# A minibinder on the strand edge of a lasso peptide B2 protein

The binder covered an exposed β-strand edge on the lasso peptide biosynthesis B2 protein from Sphingomonas sp. ID1715. Beside that edge lay a hydrophobic patch formed partly by helical residues, a loop carrying prolines and a phenylalanine, and several basic side chains.

Target sequence: MRTLSIMGYALAPDVHACVADDRVYFLDAGRDRYCKAGPSASQALIARNKAASTPDNASLTPLVEAGLLTFSDDRRARLRLCTHPSPSDDLHGVRDRRASPRLTDIVDIAWLALLASRRLRRHGFADALRWAGVEAPVTGLRKSAIDELARCVACFEGARTLLPTSPRCLLDSLILRRWCSARGIATAMVIGIRPLPFAAHCWVEHEGVVLNGSKDSVANFKPICVA

Starting minibinder, 84 residues: MKKEREFEVEDKDGGLKKLVLVWEPDEDGNLYVEVYDKDSSSDEPVLYAKLNDDGDIINQTRTFSEEPLTDEELKKVLEVVRKL

A model of the two together, with the target as the first chain:
């Protein structure tokens, strides 16, 4: 019995989705989990992203019950799936990557690491993403020359290696995002998934340039969330 | 290298859900883990997971198909996975 054939669907709050290998994957940032939709549900969700099909509600019921989808009064709204493009470049070929962190840089990065760690532990993954992405409406924001980016990131990396905590892609991306914002550099934090074997990874971009990693390594991951 | 173990977890109705745990190490020393529902008609895992050297689950995804793991079943399954 189909109880909601006249209702629309939307991603639940703090839920993100992408298509990989003809299957829909979810990142539920509120519950810090990844989920894979079944084949029938995936096809229904892909169709709803295109806004071209009529509802097929039976295959979506487990996703609503799991809190990944919610009902929407807007039956015509397209389901939003992540379409973020793969990055075009990285910093590995940049000639002037030298920078030594100053003591104030080390203190600032240590403080950001403490704040990011506290956000993750006390308030969860979704809150940490919002915290890292809260920037003045890009006051002083500008497109930065690649040499400037490379020096800024090298300074961050140098200071980061002096901290007693082990590198982690999530924590380091959160810190780097805030580090760049403080310097007027617009960034995006991207979370991607690889279907088989399943893995998730996150990185920071400026204008399609990967700041903490190589474009080739992140190309293996399909973006699911851009914050 | 690839290993298997059968196990059961209590479902929400008090019955037993029969599962198969399959795992193998990768080149970096992590474990790739798949969990299958023994009675499912689907041939794909109900759970994918990856454990690091310290036994922490660093990646996981639950498959939401015909008979997905419930939240309570997942907790019990993850307890088993962590003991690898």
């Amino acid at each position: 019995m189909r109880t909601l054939s006249i209702m629309g669907y939307a991603l639940a709050p703090d839920v993100h989705a992408c298509v990989a290998d003809d299957r829909v994957y979810f990142l539920d940032a509120g519950r810090d989990r990844y989920c894979k939709a079944g084949p029938s549900a995936s096809q229904a969700l892909i169709a709803r992203n295109k806004a071209a099909s009529t509802p097929d509600n039976a295959s979506l019921t487990p996703l609503v019950e799991a809190g990944l989808l919610t009902f929407s009064d807007d039956r015509r709204a397209r389901l939003r799936l992540c379409t973020h493009p793969s990055p075009s470049d990285d910093l590995h070929g940049v000639r002037d990557r030298r920078a030594s962190p100053r003591l104030t840089d080390i203190v600032d990065i240590a403080w950001l690491a403490l704040l990011a760690s506290r956000r993750l532990r006390r308030h969860g993954f979704a809150d940490a993403l919002r915290w890292a992405g809260v920037e003045a409406p890009v006051t002083g924001l500008r497109k930065s020359a690649i040499d400037e980016l490379a020096r800024c990131v090298a300074c961050f990396e140098g200071a980061r290696t002096l901290l007693p905590t082990s590198p982690r892609c999530l924590l380091d991306s959160l810190i780097l995002r805030r580090w760049c914002s403080a310097r007027g550099i617009a960034t995006a934090m991207v979370i991607g998934i690889r279907p088989l074997p399943f893995a998730a990874h996150c990185w920071v971009e400026h204008e399609g340039v990967v700041l903490n990693g190589s474009k080739d390594s992140v190309a293996n991951f399909k973006p699911i969330c851009v914050a | 290298m690839k290993k298997e173990r059968e196990f059961e977890v209590e479902d929400k109705d008090g019955g037993l859900k029969k599962l198969v745990l399959v795992w193998e190490p990768d080149e970096d020393g992590n474990l790739y883990v798949e969990v299958y529902d023994k009675d499912s008609s689907s041939d794909e895992p109900v759970l994918y997971a990856k454990l690091n050297d310290d036994g922490d689950i660093i990646n996981q995804t639950r498959t939401f198909s015909e008979e997905p793991l419930t939240d309570e079943e997942l907790k019990k399954v993850l307890e088993v996975v962590r003991k690898l």

All structures and outcomes here were predicted computationally, and none was tested by experiment.

In the starting model, binder strand 5 paired with the target's edge, with backbone hydrogen bonds from binder R62 and F64 to target Y34, K36 and G38. Binder strands 3 and 4 and the loop between them also reached the target. Each mutant was compared with its parent, the best design up to that point, and a mutation was kept only if it came out ahead.

## Strand 5 and its surroundings

E67N, in the binder loop after strand 5, came out ahead in the prediction. Neither the glutamate nor the asparagine made a lasting contact with the target, so the contacts did not explain the benefit of removing this charge. The mutant became the parent.

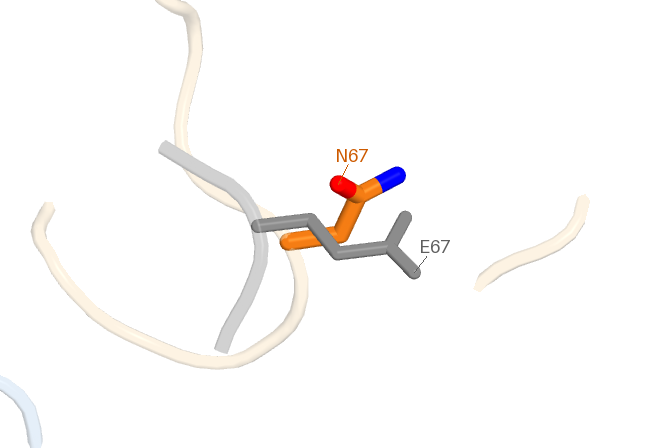
Binder mutation E67N, with the old side chain gray and the new one orange; target residues, blue in the close-ups, are too distant to be drawn here. Each close-up shows one of several predicted models, with close polar atoms joined by dashes; a bond that most other predictions lack is treated as absent in the text.

N59L, on binder strand 5, was predicted to weaken binding. The asparagine had rested against target F198 and A199 and hydrogen-bonded to the A200 backbone. Leucine, whose side chain cannot make that bond, lay against target Y34 and F198, and hydrogen bonds from binder Y48 to target K36 and from binder T61 to target Y34 also disappeared. The combined rearrangement may have outweighed the new hydrophobic contact.

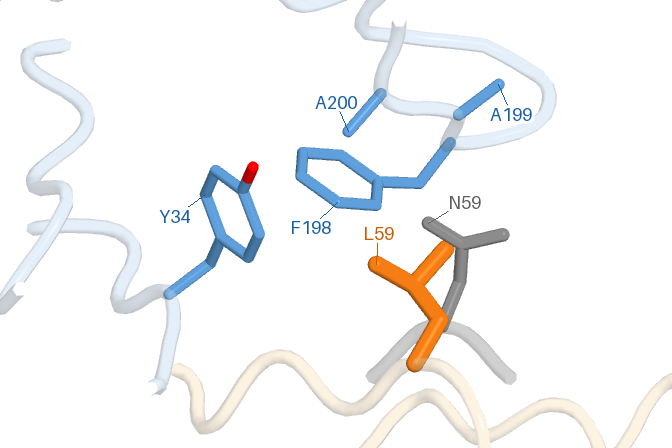
Binder mutation N59L with target Y34, F198, A199 and A200.

On binder strand 3, Y32W left the prediction essentially unchanged. The tyrosine had leaned on target P197, and the larger indole reached F198 as well. Binder N59 lost its own contact with F198, however, and binder Y48 and T61 lost hydrogen bonds to target K36, so gains and losses may have cancelled.

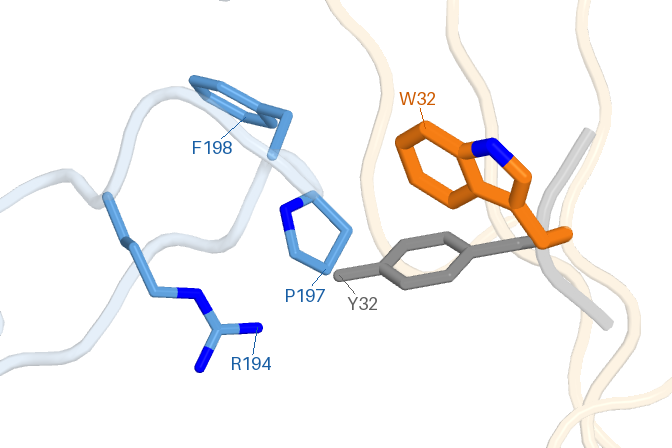
Binder mutation Y32W with target R194, P197 and F198.

Y32F also came out level with the parent. The ring still sat against target P197, which suggested that the tyrosine hydroxyl contributed little. The binder kept Y32.

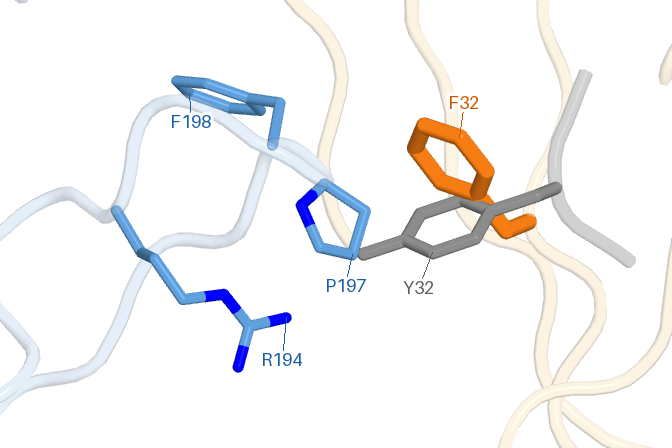
Binder mutation Y32F with target R194, P197 and F198.

Back on strand 5, the predicted effect of T61S was neutral. Serine kept the threonine's contacts with target Y34 and F198 but lost its hydrogen bonds to the backbone of Y34, C35 and K36. The bonds from binder Y48 to target K36 and from binder N59 to target A200 went too. These polar contacts were apparently worth less than they looked, perhaps because such bonds largely replace ones made to water.

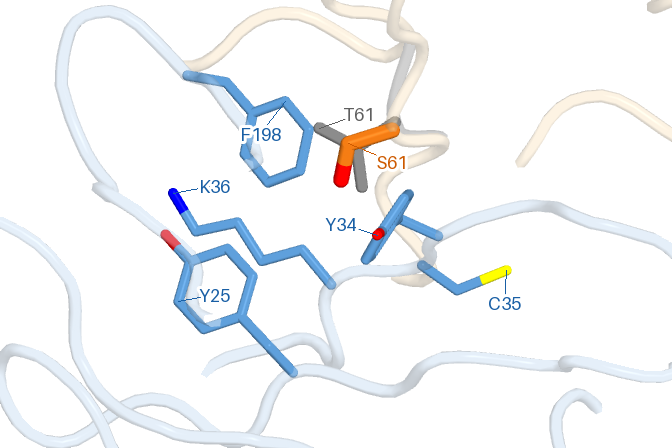
Binder mutation T61S with target Y25, Y34, C35, K36 and F198.

S65Q, just past the end of strand 5, came out behind in the prediction. The serine had only grazed target G38 and P39. Glutamine found no stable partner, and binder T61 lost its hydrogen bond to the backbone of target K36. The longer side chain may have fitted poorly here, although such faint contacts gave little to go on.

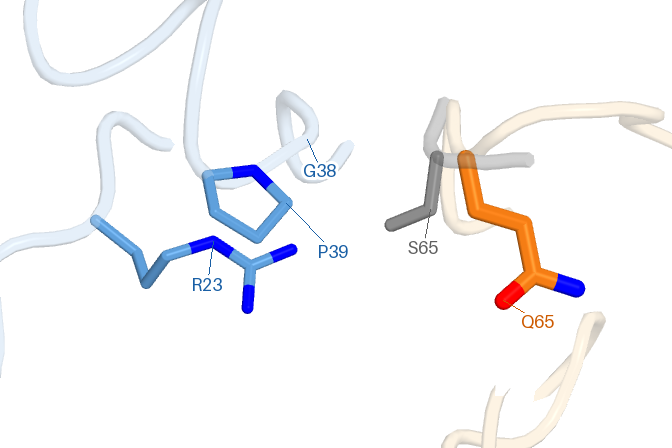
Binder mutation S65Q with target R23, G38 and P39.

## The patch beside the target's helix

F64H, on binder strand 5, was predicted to weaken binding greatly. The phenylalanine had nestled against target C35, L63 and A66 while its backbone paired with K36 and G38. With histidine, the binder could no longer be placed reliably on the target. A smaller, polar ring was probably a poor match for this hydrophobic surface.

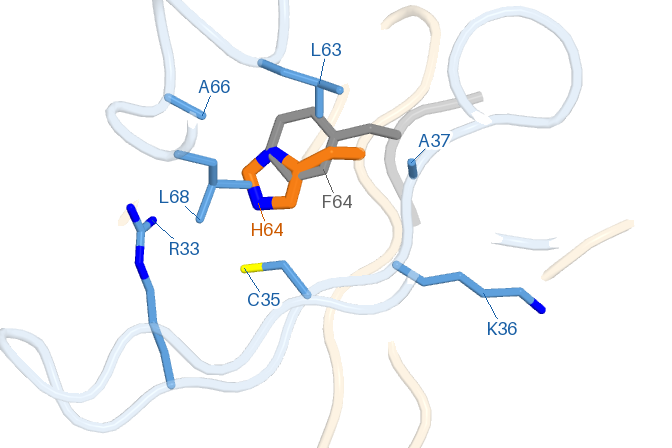
Binder mutation F64H with target residues including C35, K36, L63 and A66.

For F64W, the predicted effect was negative. Tryptophan preserved the backbone pairing and the hydrophobic contacts and also reached target P62, while a salt bridge between binder D71 and target R33 was lost elsewhere. The patch seemed to accommodate the indole, but perhaps less comfortably than a phenyl ring. F64 stayed in the parent.

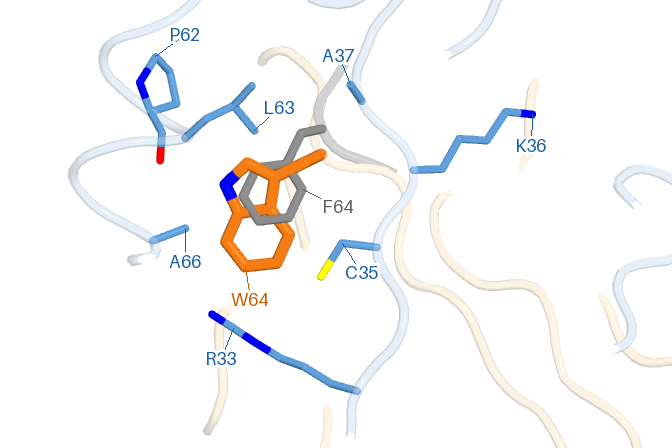
Binder mutation F64W with target residues including C35, P62, L63 and A66.

## The basic side chains and the proline-bearing loop

E44S, in the binder loop before strand 4, fell far behind in the prediction. In this parent the glutamate formed a salt bridge with target R23, and the serine mutant had no dependable binding position. Serine is short and uncharged, so the likely cause was the loss of an electrostatic anchor.

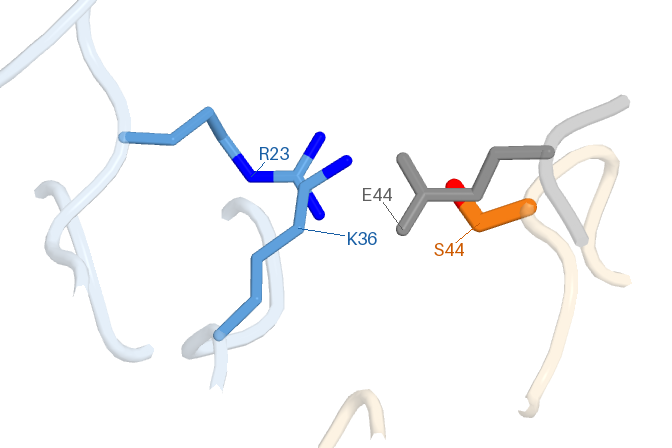
Binder mutation E44S with target R23 and K36.

Y48Q, on binder strand 4, was predicted to strengthen binding. The tyrosine had hydrogen-bonded to target K36, whereas glutamine lay against target F198. Hydrogen bonds from binder N59 to target A200 and from binder T61 to target K36 were lost, as was the salt bridge from binder D71 to target R33.

The new contact may have helped, but it hardly settled the explanation. Those same interactions had been lost in N59L, S65Q and F64W respectively, so none of these losses alone was a convincing reason for the earlier setbacks. Y48Q joined E67N in the parent.

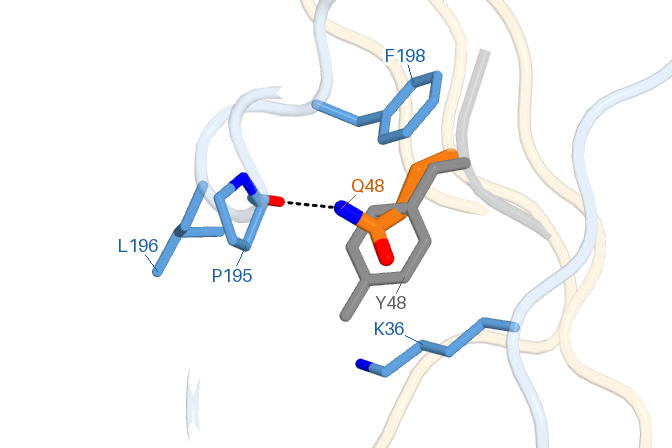
Binder mutation Y48Q with target K36, P195, L196 and F198.

Y32L, on strand 3 of the new parent, made no appreciable difference to the prediction. Leucine met target P197 just as tyrosine, phenylalanine and tryptophan had. The proline seemed to accept a range of nonpolar surfaces, aromatic or not, and Y32 was retained.

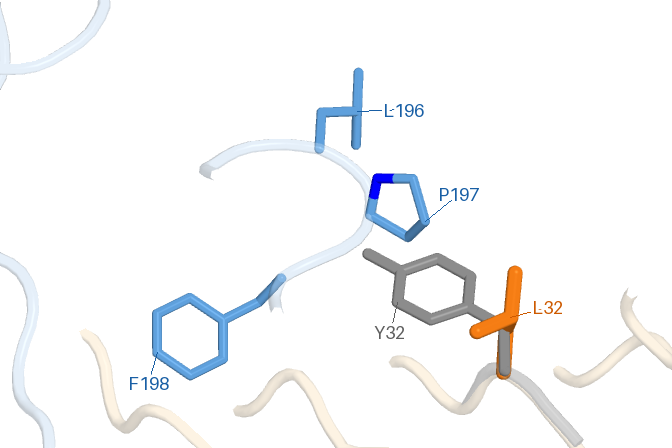
Binder mutation Y32L with target L196, P197 and F198.

T63D, on binder strand 5, had a negative predicted effect. The threonine had only brushed target R23 and K36, and aspartate formed salt bridges with both. Binder S65 also gained a hydrogen bond to target R23, while binder N59 lost contact with target A199. Binder E44 already engaged these basic residues, so another carboxylate may have added too little to repay the cost of shedding its water. Aspartate is also generally a poor β-strand residue.

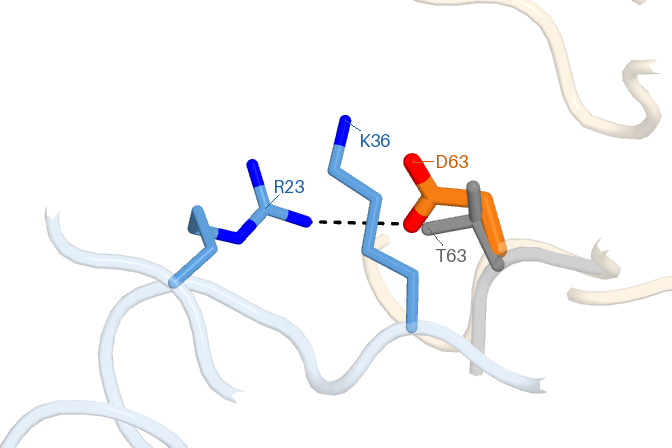
Binder mutation T63D with target R23 and K36.

With the loop mutation E44Y, the design came out far behind in the prediction. Glutamate's salt bridges to target R23 and K36 gave way to a tyrosine that hydrogen-bonded to R23 and lay against R23 and P39. Binder Q48 gained a hydrogen bond to target K36. These neutral contacts apparently could not replace the charge pairing, in keeping with E44S.

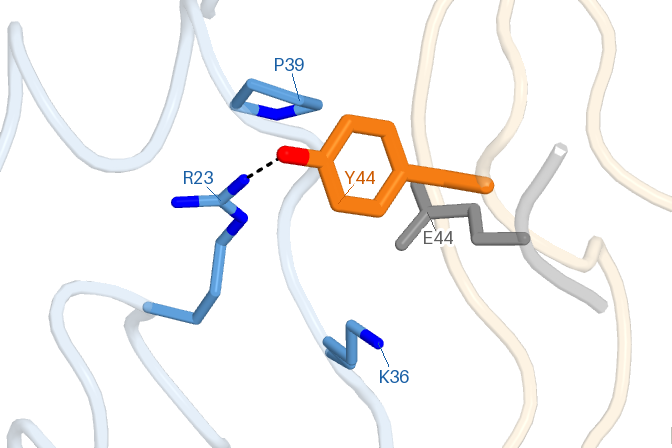
Binder mutation E44Y with target R23, K36 and P39.

On strand 4, the predicted effect of Q48H was strongly negative. Where glutamine had rested on target F198, histidine made only glancing contact with K36 and F198. The rigid, polar ring may have suited the site poorly, but the change in contacts was too modest to explain so large a drop.

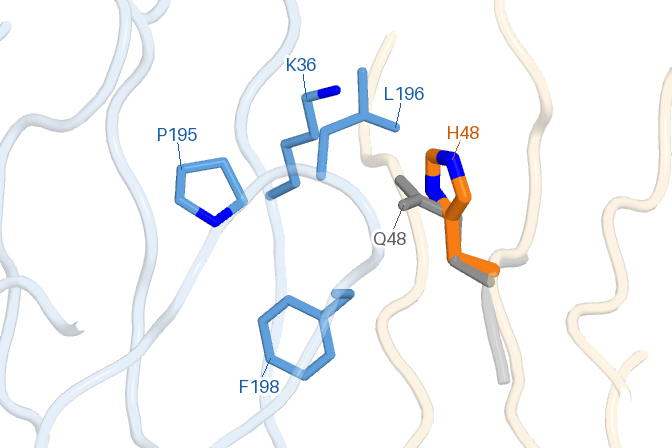
Binder mutation Q48H with target K36, P195, L196 and F198.

## The middle of the strand pair and its flanks

T61I, on binder strand 5, had a positive predicted effect. In the parent, threonine touched target Y34 and F198 and hydrogen-bonded to the Y34 backbone. Isoleucine gave up that bond, kept both contacts and extended its packing to target Y25, C35 and K36. Like threonine it is β-branched and suits a strand, and it probably filled this largely aromatic site more completely. That agreed with T61S, where the hydrogen bonds had seemed dispensable. I61 was carried forward alongside Q48 and N67.

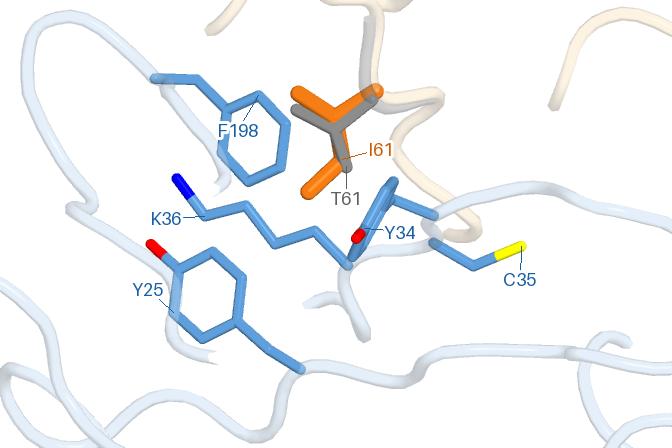
Binder mutation T61I with target Y25, Y34, C35, K36 and F198.

S65N, in the loop after strand 5, was predicted to leave binding about the same and was not kept. Both serine and asparagine merely skimmed target G38 and P62. Set beside S65Q in an earlier parent, this suggested that the position tolerated short polar side chains better than a longer one.

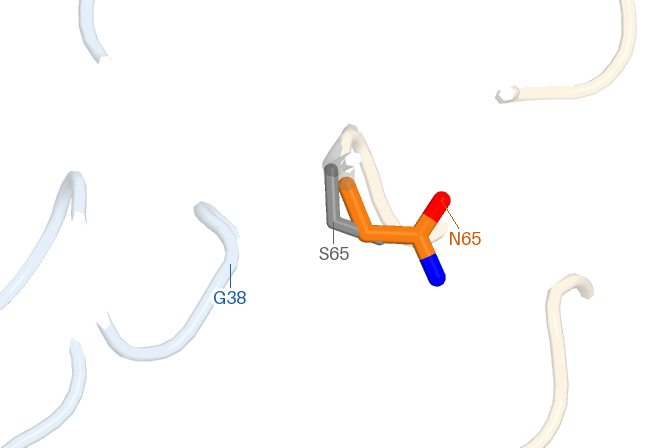
Binder mutation S65N with target G38.

Q48F, on strand 4, came out even with the parent. By now the glutamine made only marginal contact with target K36, P195 and L196. Phenylalanine settled against target F198, binder T63 gained contact with target K36, and binder K50 no longer sat near the similarly charged target R194. These changes looked favorable but brought no net gain, so Q48 stayed. The result also argued against blaming ring bulk alone for the poorer showing of tyrosine and histidine in earlier parents.

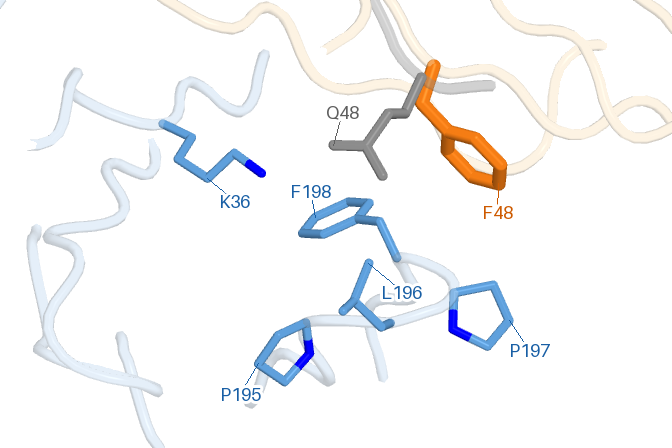
Binder mutation Q48F with target K36, P195, L196, P197 and F198.

E44Y, now made in the parent carrying I61, was predicted to weaken binding. The salt bridges to target R23 and K36 were again lost, leaving the tyrosine against target P39, and binder R62 lost its backbone hydrogen bond with target Y34. The added packing at binder position 61 had apparently not made the acidic anchor dispensable.

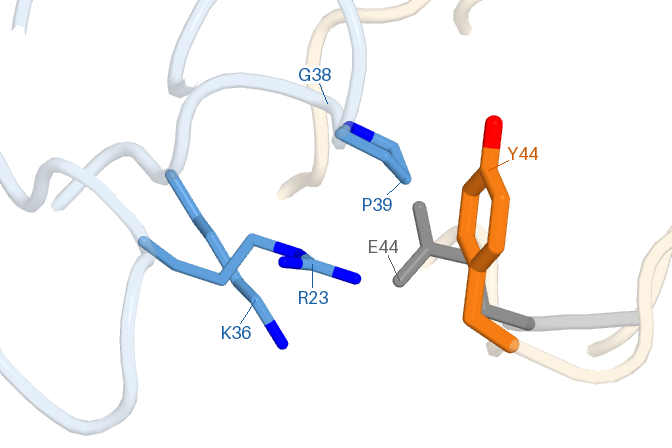
Binder mutation E44Y with target R23, K36, G38 and P39.

## The interface as a whole

The best design carried E67N, Y48Q and T61I. It came out far ahead of the starting design in the prediction, and its interface was modelled with confidence.

Final sequence: MKKEREFEVEDKDGGLKKLVLVWEPDEDGNLYVEVYDKDSSSDEPVLQAKLNDDGDIINQIRTFSENPLTDEELKKVLEVVRKL

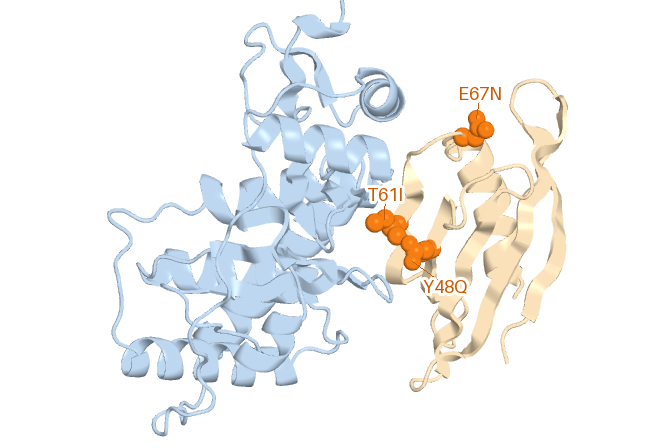
The final complex, with the target pale blue, the binder pale orange and the side chains that differ from the start as orange spheres.

The predictions favored a binder that paired with the target's strand edge through the backbone of positions 62 and 64 and supported that pairing with well-fitted hydrophobic side chains. These were isoleucine at 61, against target Y25, Y34 and F198, and phenylalanine at 64, against target C35 and A66. They also favored glutamate at binder position 44, facing target R23 and K36, and asparagine over leucine at 59, beside target F198 to A200.

Around this core, binder position 32 accepted every aromatic or aliphatic side chain tried against target P197, and position 65 took serine or asparagine. Glutamine at 48, matched by phenylalanine once I61 was present, and asparagine at 67 were favored for reasons the contacts left unclear.

The changes to avoid most, by these predictions, were removing the binder's charge at 44 and placing histidine at 48 or 64. Glutamine at 65, tryptophan at 64 and aspartate at 63 were also disfavored, the latter two even though they made new contacts with the target.